The target is a YbbR-like domain-containing protein from Thermocrinis, and the sequence used here may be just one domain of it. The binder is a nanobody (VHH) of 122 residues. Both chains are numbered sequentially, so nanobody positions do not follow an antibody numbering scheme.

Target sequence: MLRKLFLEDLHYKALALIIGFLFWFAVNFGTKSVISIEKELEIRNTEQKYTYKLSRKKVRMKIAFIERLVSTDMIDRVKPFVDVRGLPAGKHTLKVQVSNPYKLLISLEKLAPEEVEVYVVETPQRGE

Starting nanobody: QVQLQESGGGLVQAGGSLRLSCAKSGRTSSNNPMGWFRQAPGKEREFVAAILPSGSITNYADSVKGRFTILRDKGMNTAYLQMNSLEPEDTAVYYCAADIIRSTTGYEAEFWGQGTQVTVSS

Here is the predicted structure of the unmutated complex.
């Protein structure tokens, strides 16, 4: 009985593999469209005691995707950022990172610039 | 390099229709966006419409939405702008553009045509 129930589930497992392969095939062999997106670079993990300045405010990303699988809202959620966690005051060279919630559908082809300089300056205190 | 050849401009009366076409040639990928911009006398060039290669994603400026339709040939190297219900305010030089860049301030492009004059008389 248990063995029979397990065997009945094999059809759903086989179907899932077929669907997965068809999805993989469509993504890998479908015609891809390429678009350039220019966005402001986000600064993540800031601390209130510091002011952060960027050498470049805007980053251009070239992304590729299959149009039928991707909406404009999904494209707009691909965002460039730098992580400033734990950086002391001074000049730092940081790698530009890309937040892409749709890595299976949207690929990053090119990123310019790939690195930026971040200037970390102590925020002036009011005379208190 | 990329070359863009516009055609179909001219004089038309208000309420009329006109179709612009643009052929893209040269060493470029056909999988990049194409679009149209326009520049009226004394004004900055403004975005009109953009279309991705398969035609499933299109964008329009609010001022032309519902009146203009952007289309793209199956070969993905020719784009059309169908302009209906034309108004005198649509009078401008219309530029074909390729490799459209989506930005926070709007749309930009890497490649531009020479432009075609569209004049809408009252």
């Amino acid at each position: 009985m248990l063995r029979k129930l397990f065997l009945e589930d094999l059809h759903y497992k086989a179907l899932a593999l077929i669907i997965g392969f068809l999805f993989w095939f469509a993504v890998n062999f479908g015609t891809k469209s390429v678009i350039s997106i220019e966005k402001e670079l986000e600064i993540r993990n800031t601390e209130q005691k510091y002011t952060y300045k960027l050498s470049r405010k805007k980053v251009r990303m070239k992304i590729a995707f299959i149009e039928r699988l991707v909406s404009t809202d999904m494209i707009d959620r691909v965002k460039p950022f730098v992580d400033v966690r734990g950086l002391p005051a001074g000049k730092h060279t940081l790698k530009v990172q890309v937040s892409n919630p749709y890595k299976l559908l949207i690929s990053l082809e090119k990123l310019a610039p790939e690195e930026v300089e971040v200037y970390v300056v102590e925020t002036p205190q009011r005379g208190e | 390099q990329v070359q863009l050849q516009e055609s179909g401009g001219g004089l038309v009366q208000a309420g009329g229709s006109l179709r612009l076409s643009c052929a893209k040639s040269g060493r470029t990928s056909s999988n990049n966006p194409m679009g149209w911009f326009r520049q009226a006398p004394g004004k900055e060039r403004e975005f009109v419409a953009a279309i991705l290669p398969s035609g499933s994603i299109t964008n329009y400026a609010d001022s032309v939405k519902g009146r203009f339709t952007i289309l793209r040939d199956k070969g993905m190297n020719t784009a059309y702008l169908q302009m209906n219900s034309l108004e005198p305010e649509d009078t401008a030089v219309y530029y074909c553009a390729a490799d459209i860049i989506r930005s926070t301030t709007g749309y930009e492009a890497e490649f531009w045509g020479q432009g075609t004059q569209v004049t809408v008389s009252s």

The site comprises a target strand from Ser33 to Lys39, further strand residues Lys58, Arg60 and Phe65, and a largely helical stretch from Glu67 to Asp76. All structures and outcomes are computed, and none has been tested by experiment. Each mutant is made from and compared with the incumbent, the best design up to that point.

## Mutant 1: N31W/P33W/R102N

With N31W/P33W/R102N, the modelled interaction gets much weaker. In the starting nanobody, Asn31 of CDR1 hydrogen-bonds to the backbone of target Lys32 and Val34, and Pro33 rests against target Ile35. Arg102 of CDR3 pairs its backbone with target Ser36 and Glu38 and forms a salt bridge to Asp76. The mutant has no reliable placement, and the effects of added bulk and lost charge cannot be separated.

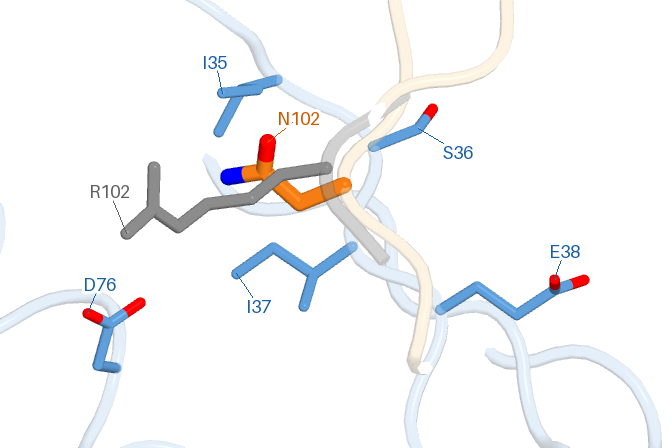
R102N, overlaid on the incumbent's pose near Ser36, Glu38 and Asp76, with the old side chain gray, the new one orange and target residues blue. Each close-up shows one of several predicted models, with close polar atoms joined by dashes; the description keeps to bonds found in a majority of the models.

## Mutant 2: I101R

I101R makes the modelled interaction far weaker. Ile101 in CDR3 lies against target Ser36, whereas the arginine mutant finds no dependable pose. A long, charged side chain may fit poorly against this strand, particularly with target Arg60 nearby.

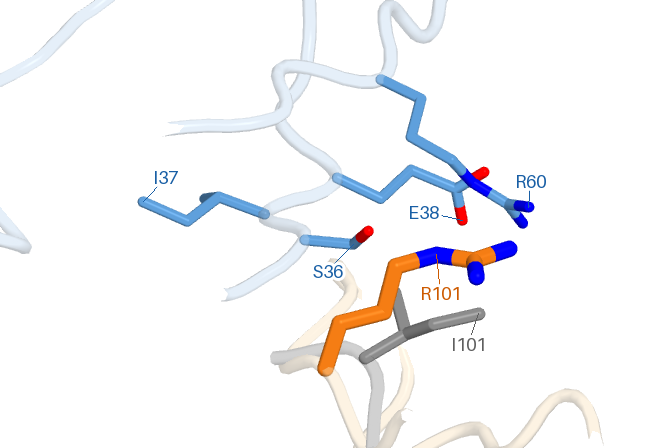
I101R, overlaid on the incumbent's pose beside target Ser36, Ile37, Glu38 and Arg60.

## Mutant 3: T104V

The modelled interaction gets weaker with T104V. Thr104 in CDR3 only grazes target Glu38, yet exchanging its hydroxyl for a methyl leaves the pose uncertain. So slight a contact does not explain the result, though the hydroxyl may suit the charged surroundings or support the loop.

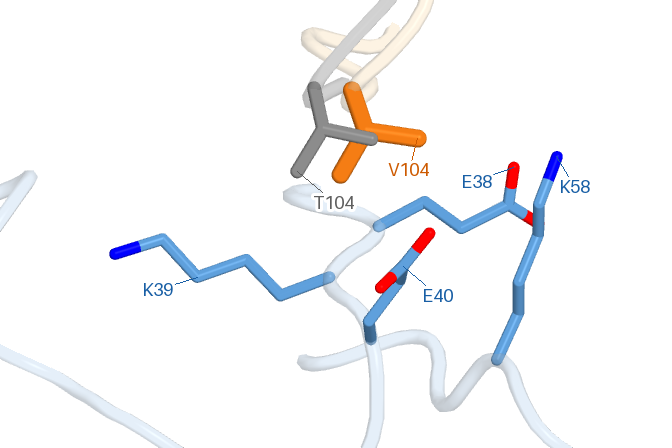
T104V near target Glu38, Lys39, Glu40 and Lys58.

## Mutant 4: P33I

P33I strengthens the modelled interaction. Like the proline before it, Ile33 in CDR1 sits against target Ile35. Binder Leu52 and Pro53 now also reach Ile35, and Ser54 gains packing against target Glu67, while Asn31 loses its backbone bond to target Val34. A fuller hydrophobic cluster around Ile35 probably outweighs that loss. This mutant becomes the incumbent.

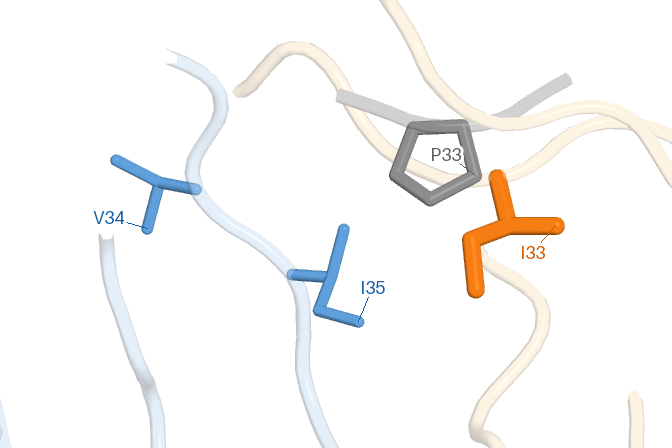
P33I beside target Val34 and Ile35.

## Mutant 5: R102S

R102S leaves the modelled interaction much weaker. Serine could in principle keep the backbone bonds that Arg102 makes with target Ser36 and Glu38, but it cannot form the salt bridge to Asp76. No trustworthy pose emerges, which suggests that the arginine's reach and charge matter in addition to its backbone.

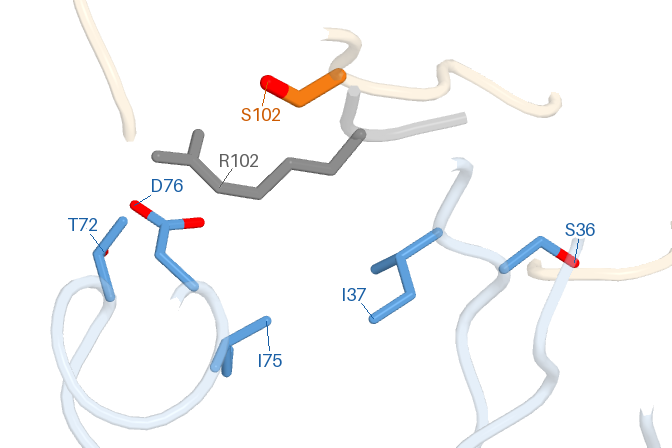
R102S, overlaid on the incumbent's pose with target Ser36, Ile37, Thr72, Ile75 and Asp76.

## Mutant 6: I57V

With I57V, the modelled interaction weakens sharply. Ile57 in CDR2 both leans on target Glu67 and hydrogen-bonds to it through its backbone. Valine is only one carbon smaller, yet the mutant cannot be placed with confidence. The full isoleucine side chain may be needed to seat the loop around Glu67.

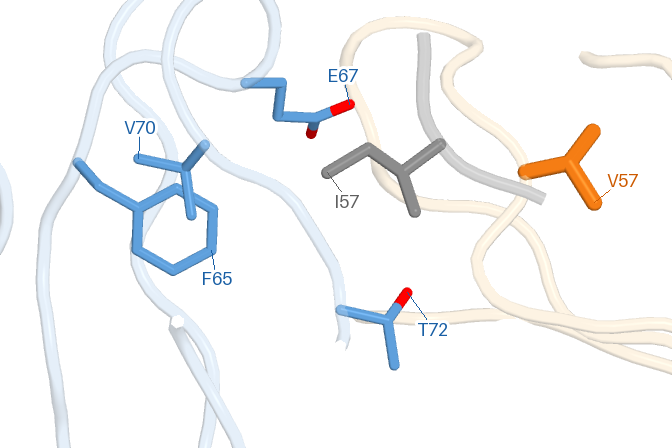
I57V, overlaid on the incumbent's pose near target Phe65, Glu67, Val70 and Thr72.

## Mutant 7: I33D/S54D/I57V

The modelled interaction is far weaker for I33D/S54D/I57V. One aspartate replaces the hydrophobic partner of target Ile35, and the other replaces Ser54, which hydrogen-bonds to the negatively charged target Glu67. Both look chemically unfavorable, and the pose is unresolved. However, I57V alone causes a large loss, so the cost of either aspartate is unknown.

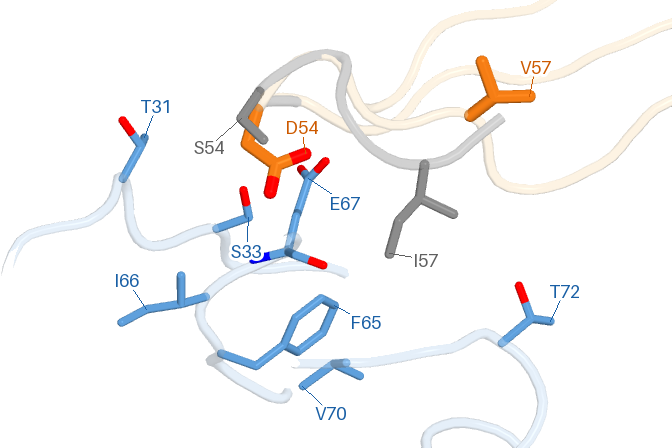
I57V and S54D, overlaid on the incumbent's pose near target Ser33, Phe65, Glu67 and Thr72.

## Mutant 8: S54Y

S54Y leaves the modelled interaction essentially unchanged. Tyr54 in CDR2 keeps the backbone bond and packing with target Glu67. It gives up the serine's side-chain hydrogen bond but extends to target Thr31 and Ser33, and these changes appear to cancel. The incumbent retains Ser54.

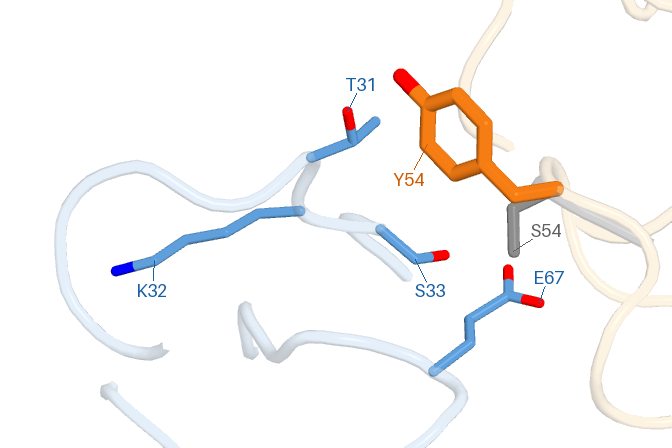
S54Y with target Thr31, Lys32, Ser33 and Glu67.

## Mutant 9: G55E/R102D/S103D

G55E/R102D/S103D gives a much weaker modelled interaction. Binder Gly55 and Ser103 make only marginal contact with target Glu67 and Glu38, respectively, while Arg102 bridges to Asp76. Each replacement therefore brings an acid near a target acid. Repulsion is a plausible reason that no convincing pose is found, but the three are not tested separately.

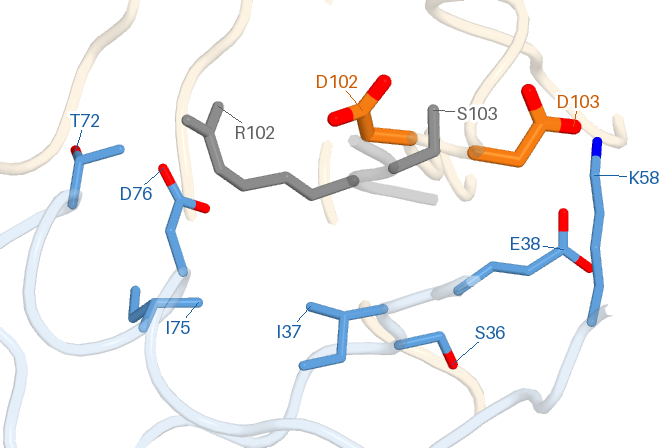
R102D and S103D, overlaid on the incumbent's pose near target Glu38, Lys58 and Asp76.

## Mutant 10: G55A

The modelled interaction becomes far weaker with G55A. Gly55 in CDR2 scarcely meets target Glu67, so contacts do not account for the uncertain pose that follows one added methyl group. Glycine allows backbone angles that other residues disfavor, and the turn around Glu67 may depend on them.

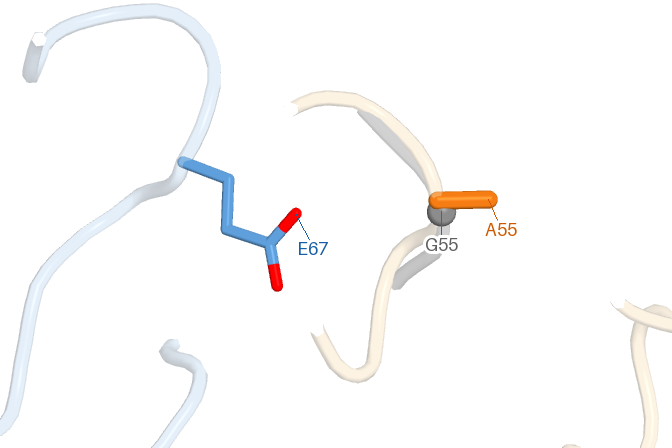
G55A beside target Glu67.

## Mutant 11: R102P

R102P greatly weakens the modelled interaction. Like the other replacements of Arg102, proline cannot form the salt bridge to target Asp76. It also lacks the backbone NH used in strand pairing, which probably disturbs the bonds to target Ser36 and Glu38. The mutant has no well-defined placement.

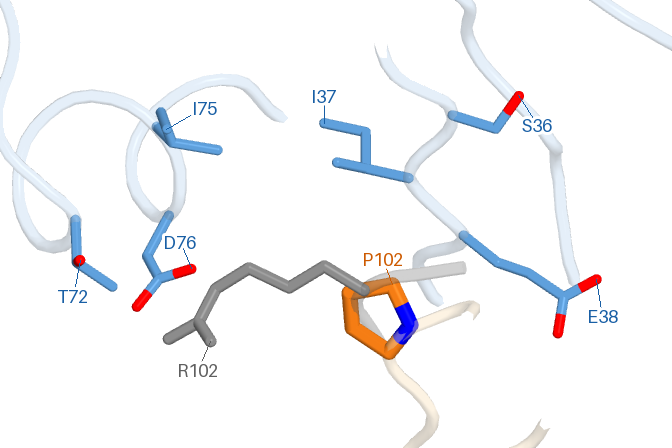
R102P, overlaid on the incumbent's pose with target Ser36, Glu38 and Asp76.

## Mutant 12: S56D/R102L/S103D

For S56D/R102L/S103D, the modelled interaction is much weaker. Ser56 in CDR2 lies against target Glu67 and bonds to it through its backbone, so aspartate there brings like charges together, as Asp103 would near target Glu38. Leu102 offers bulk but no charge for target Asp76. The pose is unreliable, and no single replacement can be blamed.

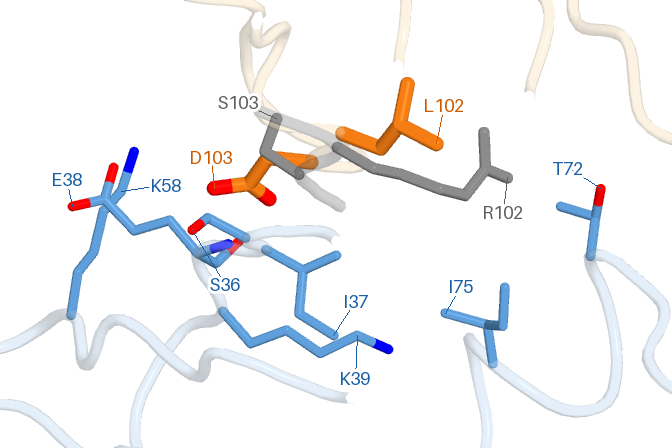
R102L and S103D near target Ser36, Glu38, Lys58 and Thr72.

## Mutant 13: I101R

I101R, now made alongside Ile33, again gives a far weaker modelled interaction. In this incumbent, Ile101 nestles against target Ser36, Ile37, Glu38 and Arg60, and with arginine the placement is once more in doubt. The same result in both backgrounds suggests that this spot suits a compact nonpolar side chain better than a long cationic one.

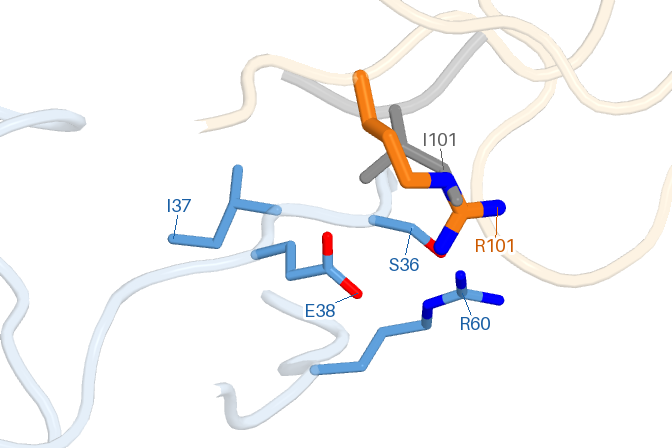
I101R, overlaid on the incumbent's pose among target Ser36, Ile37, Glu38 and Arg60.

## Mutant 14: E108A

The modelled interaction holds about level with E108A. Glu108 in CDR3 lies close to the like charge of target Glu38, whereas Ala108 makes no lasting contact with the target. Binder Ser56 also loses its packing against target Glu67. Either the repulsion is minor or its relief is offset, and Glu108 stays.

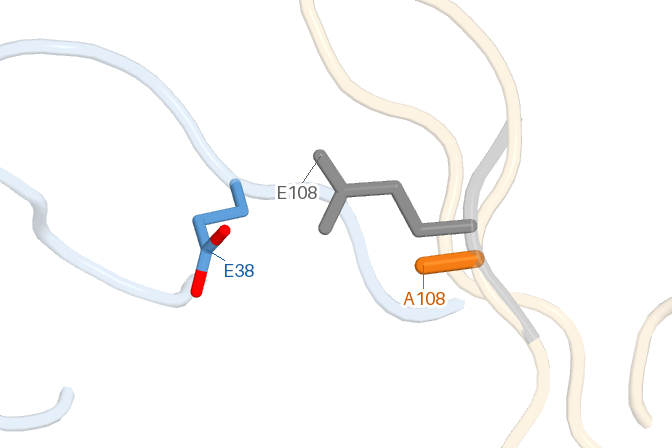
E108A near target Glu38.

## Mutant 15: L52Y

L52Y makes the modelled interaction much stronger. Leu52 in CDR2 contacts target Ile35, Phe65 and Glu67, while Tyr52 in this model contacts only the first two. The contacts alone thus do not explain the gain, but a broad aromatic ring may cover the hydrophobic surface of Ile35 and Phe65 more closely. The mutant takes over as incumbent.

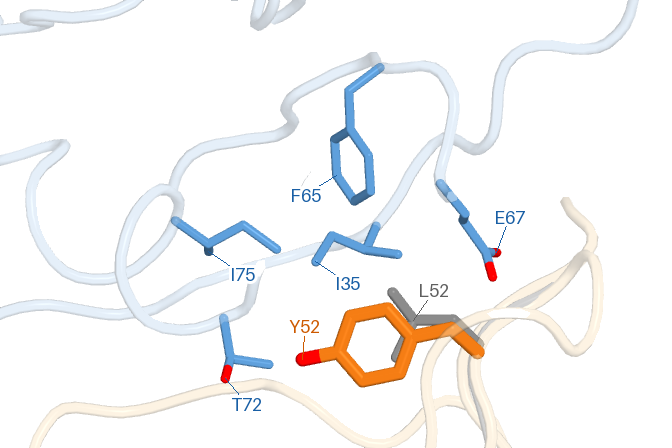
L52Y with target Ile35, Phe65, Glu67, Thr72 and Ile75.

## Mutant 16: I100V

I100V makes no appreciable difference to the modelled interaction. At this CDR3 position, isoleucine and valine both just brush target Ser36, so the lost carbon probably contributes little to the interface. The incumbent is kept.

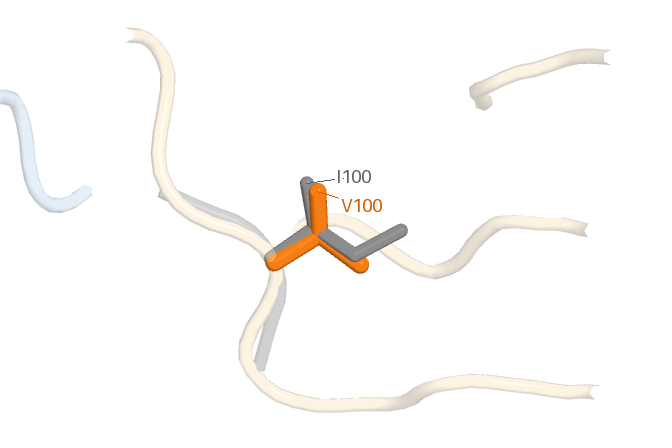
I100V, with no target residue close enough to be drawn.

## Mutant 17: N59V/I100V/S103K

The modelled interaction gets stronger with N59V/I100V/S103K. Val59 in CDR2 and Val100 keep the faint contacts of their predecessors with target Thr72 and Ser36, respectively. Lys103 in CDR3 turns a marginal contact with target Glu38 into a salt bridge, although it also approaches the like charge of target Lys58. Binder Arg102 gains contact with target Thr72 and loses it with Ile37, and binder Ile101 no longer rests on Glu38.

The new salt bridge is a plausible source of the gain, and I100V alone is neutral, but S103K is not separated from N59V. All three replacements pass into the new incumbent.

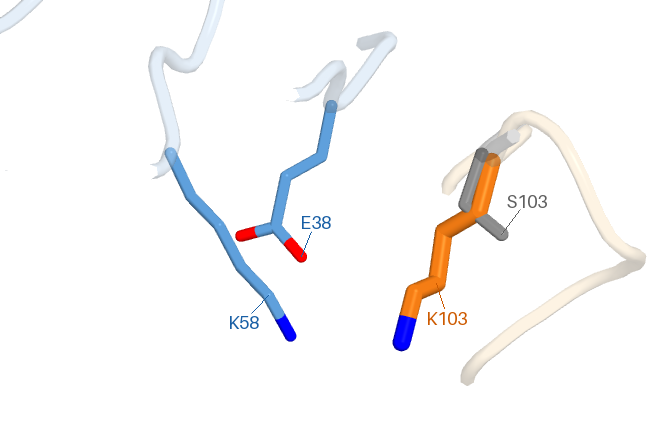
S103K with target Glu38 and Lys58.

## Mutant 18: E110F

With E110F, the modelled interaction stays about the same. Glu110 in CDR3 forms a salt bridge with target Arg60, which Phe110 hardly reaches. This ion pair therefore seems to contribute little, perhaps because it is exposed to water. The replacement is not carried forward.

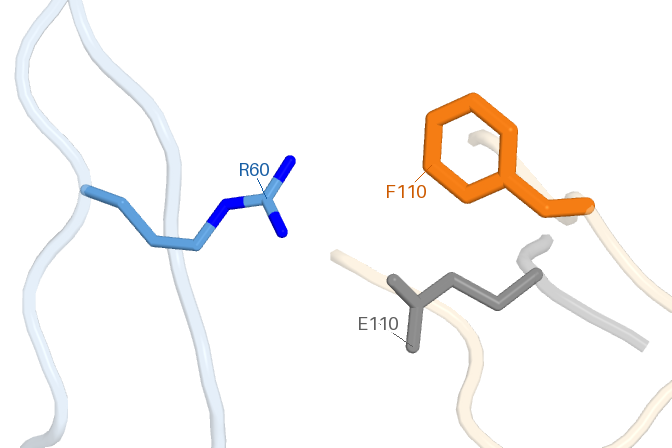
E110F beside target Arg60.

## The final design

The best design is mutant 17, which carries P33I/L52Y/N59V/I100V/S103K relative to the start. Its modelled interaction is far stronger than that of the starting nanobody, and its interface is predicted with confidence.

Final nanobody: QVQLQESGGGLVQAGGSLRLSCAKSGRTSSNNIMGWFRQAPGKEREFVAAIYPSGSITVYADSVKGRFTILRDKGMNTAYLQMNSLEPEDTAVYYCAADVIRKTTGYEAEFWGQGTQVTVSS

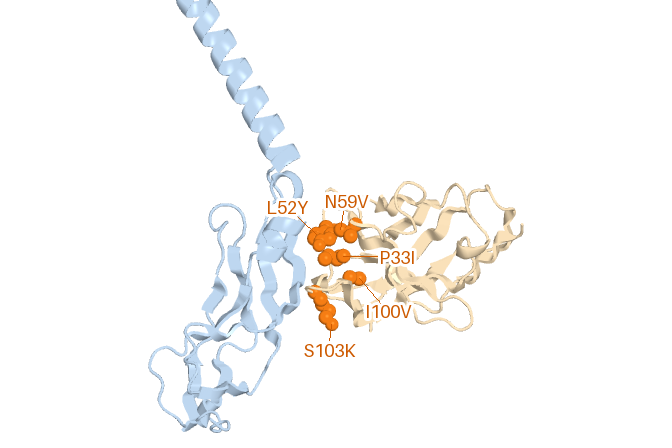
The whole final complex, with the target pale blue, the binder pale orange and side chains that differ from the start as orange spheres.

## What the predictions favor

Against the hydrophobic patch of target Ile35 and Phe65, the predictions favor a branched nonpolar side chain at binder position 33 and an aromatic one at 52, as with Ile33 and Tyr52 beside Pro53. Target Glu67 is held by backbone hydrogen bonds from binder residues 54 to 57. That loop does best with Gly55 and Ile57 intact, while position 54 accepts serine or tyrosine.

Along the target strand from Ser36 to Glu38, the predictions favor nonpolar Ile101 followed by Arg102, which pairs with the strand's backbone and reaches target Asp76. Lys103 facing target Glu38 belongs to the best design, though its own contribution is unproven, and threonine is preferred to valine at 104. Binder positions 100, 108 and 110 tolerate the replacements tried.

The predictions argue against replacing Arg102, placing arginine at 101, adding a side chain at 55 or shortening Ile57. Adding acids opposite target Glu38, Glu67 or Asp76 also looks best avoided, although that evidence comes only from mutants with several replacements.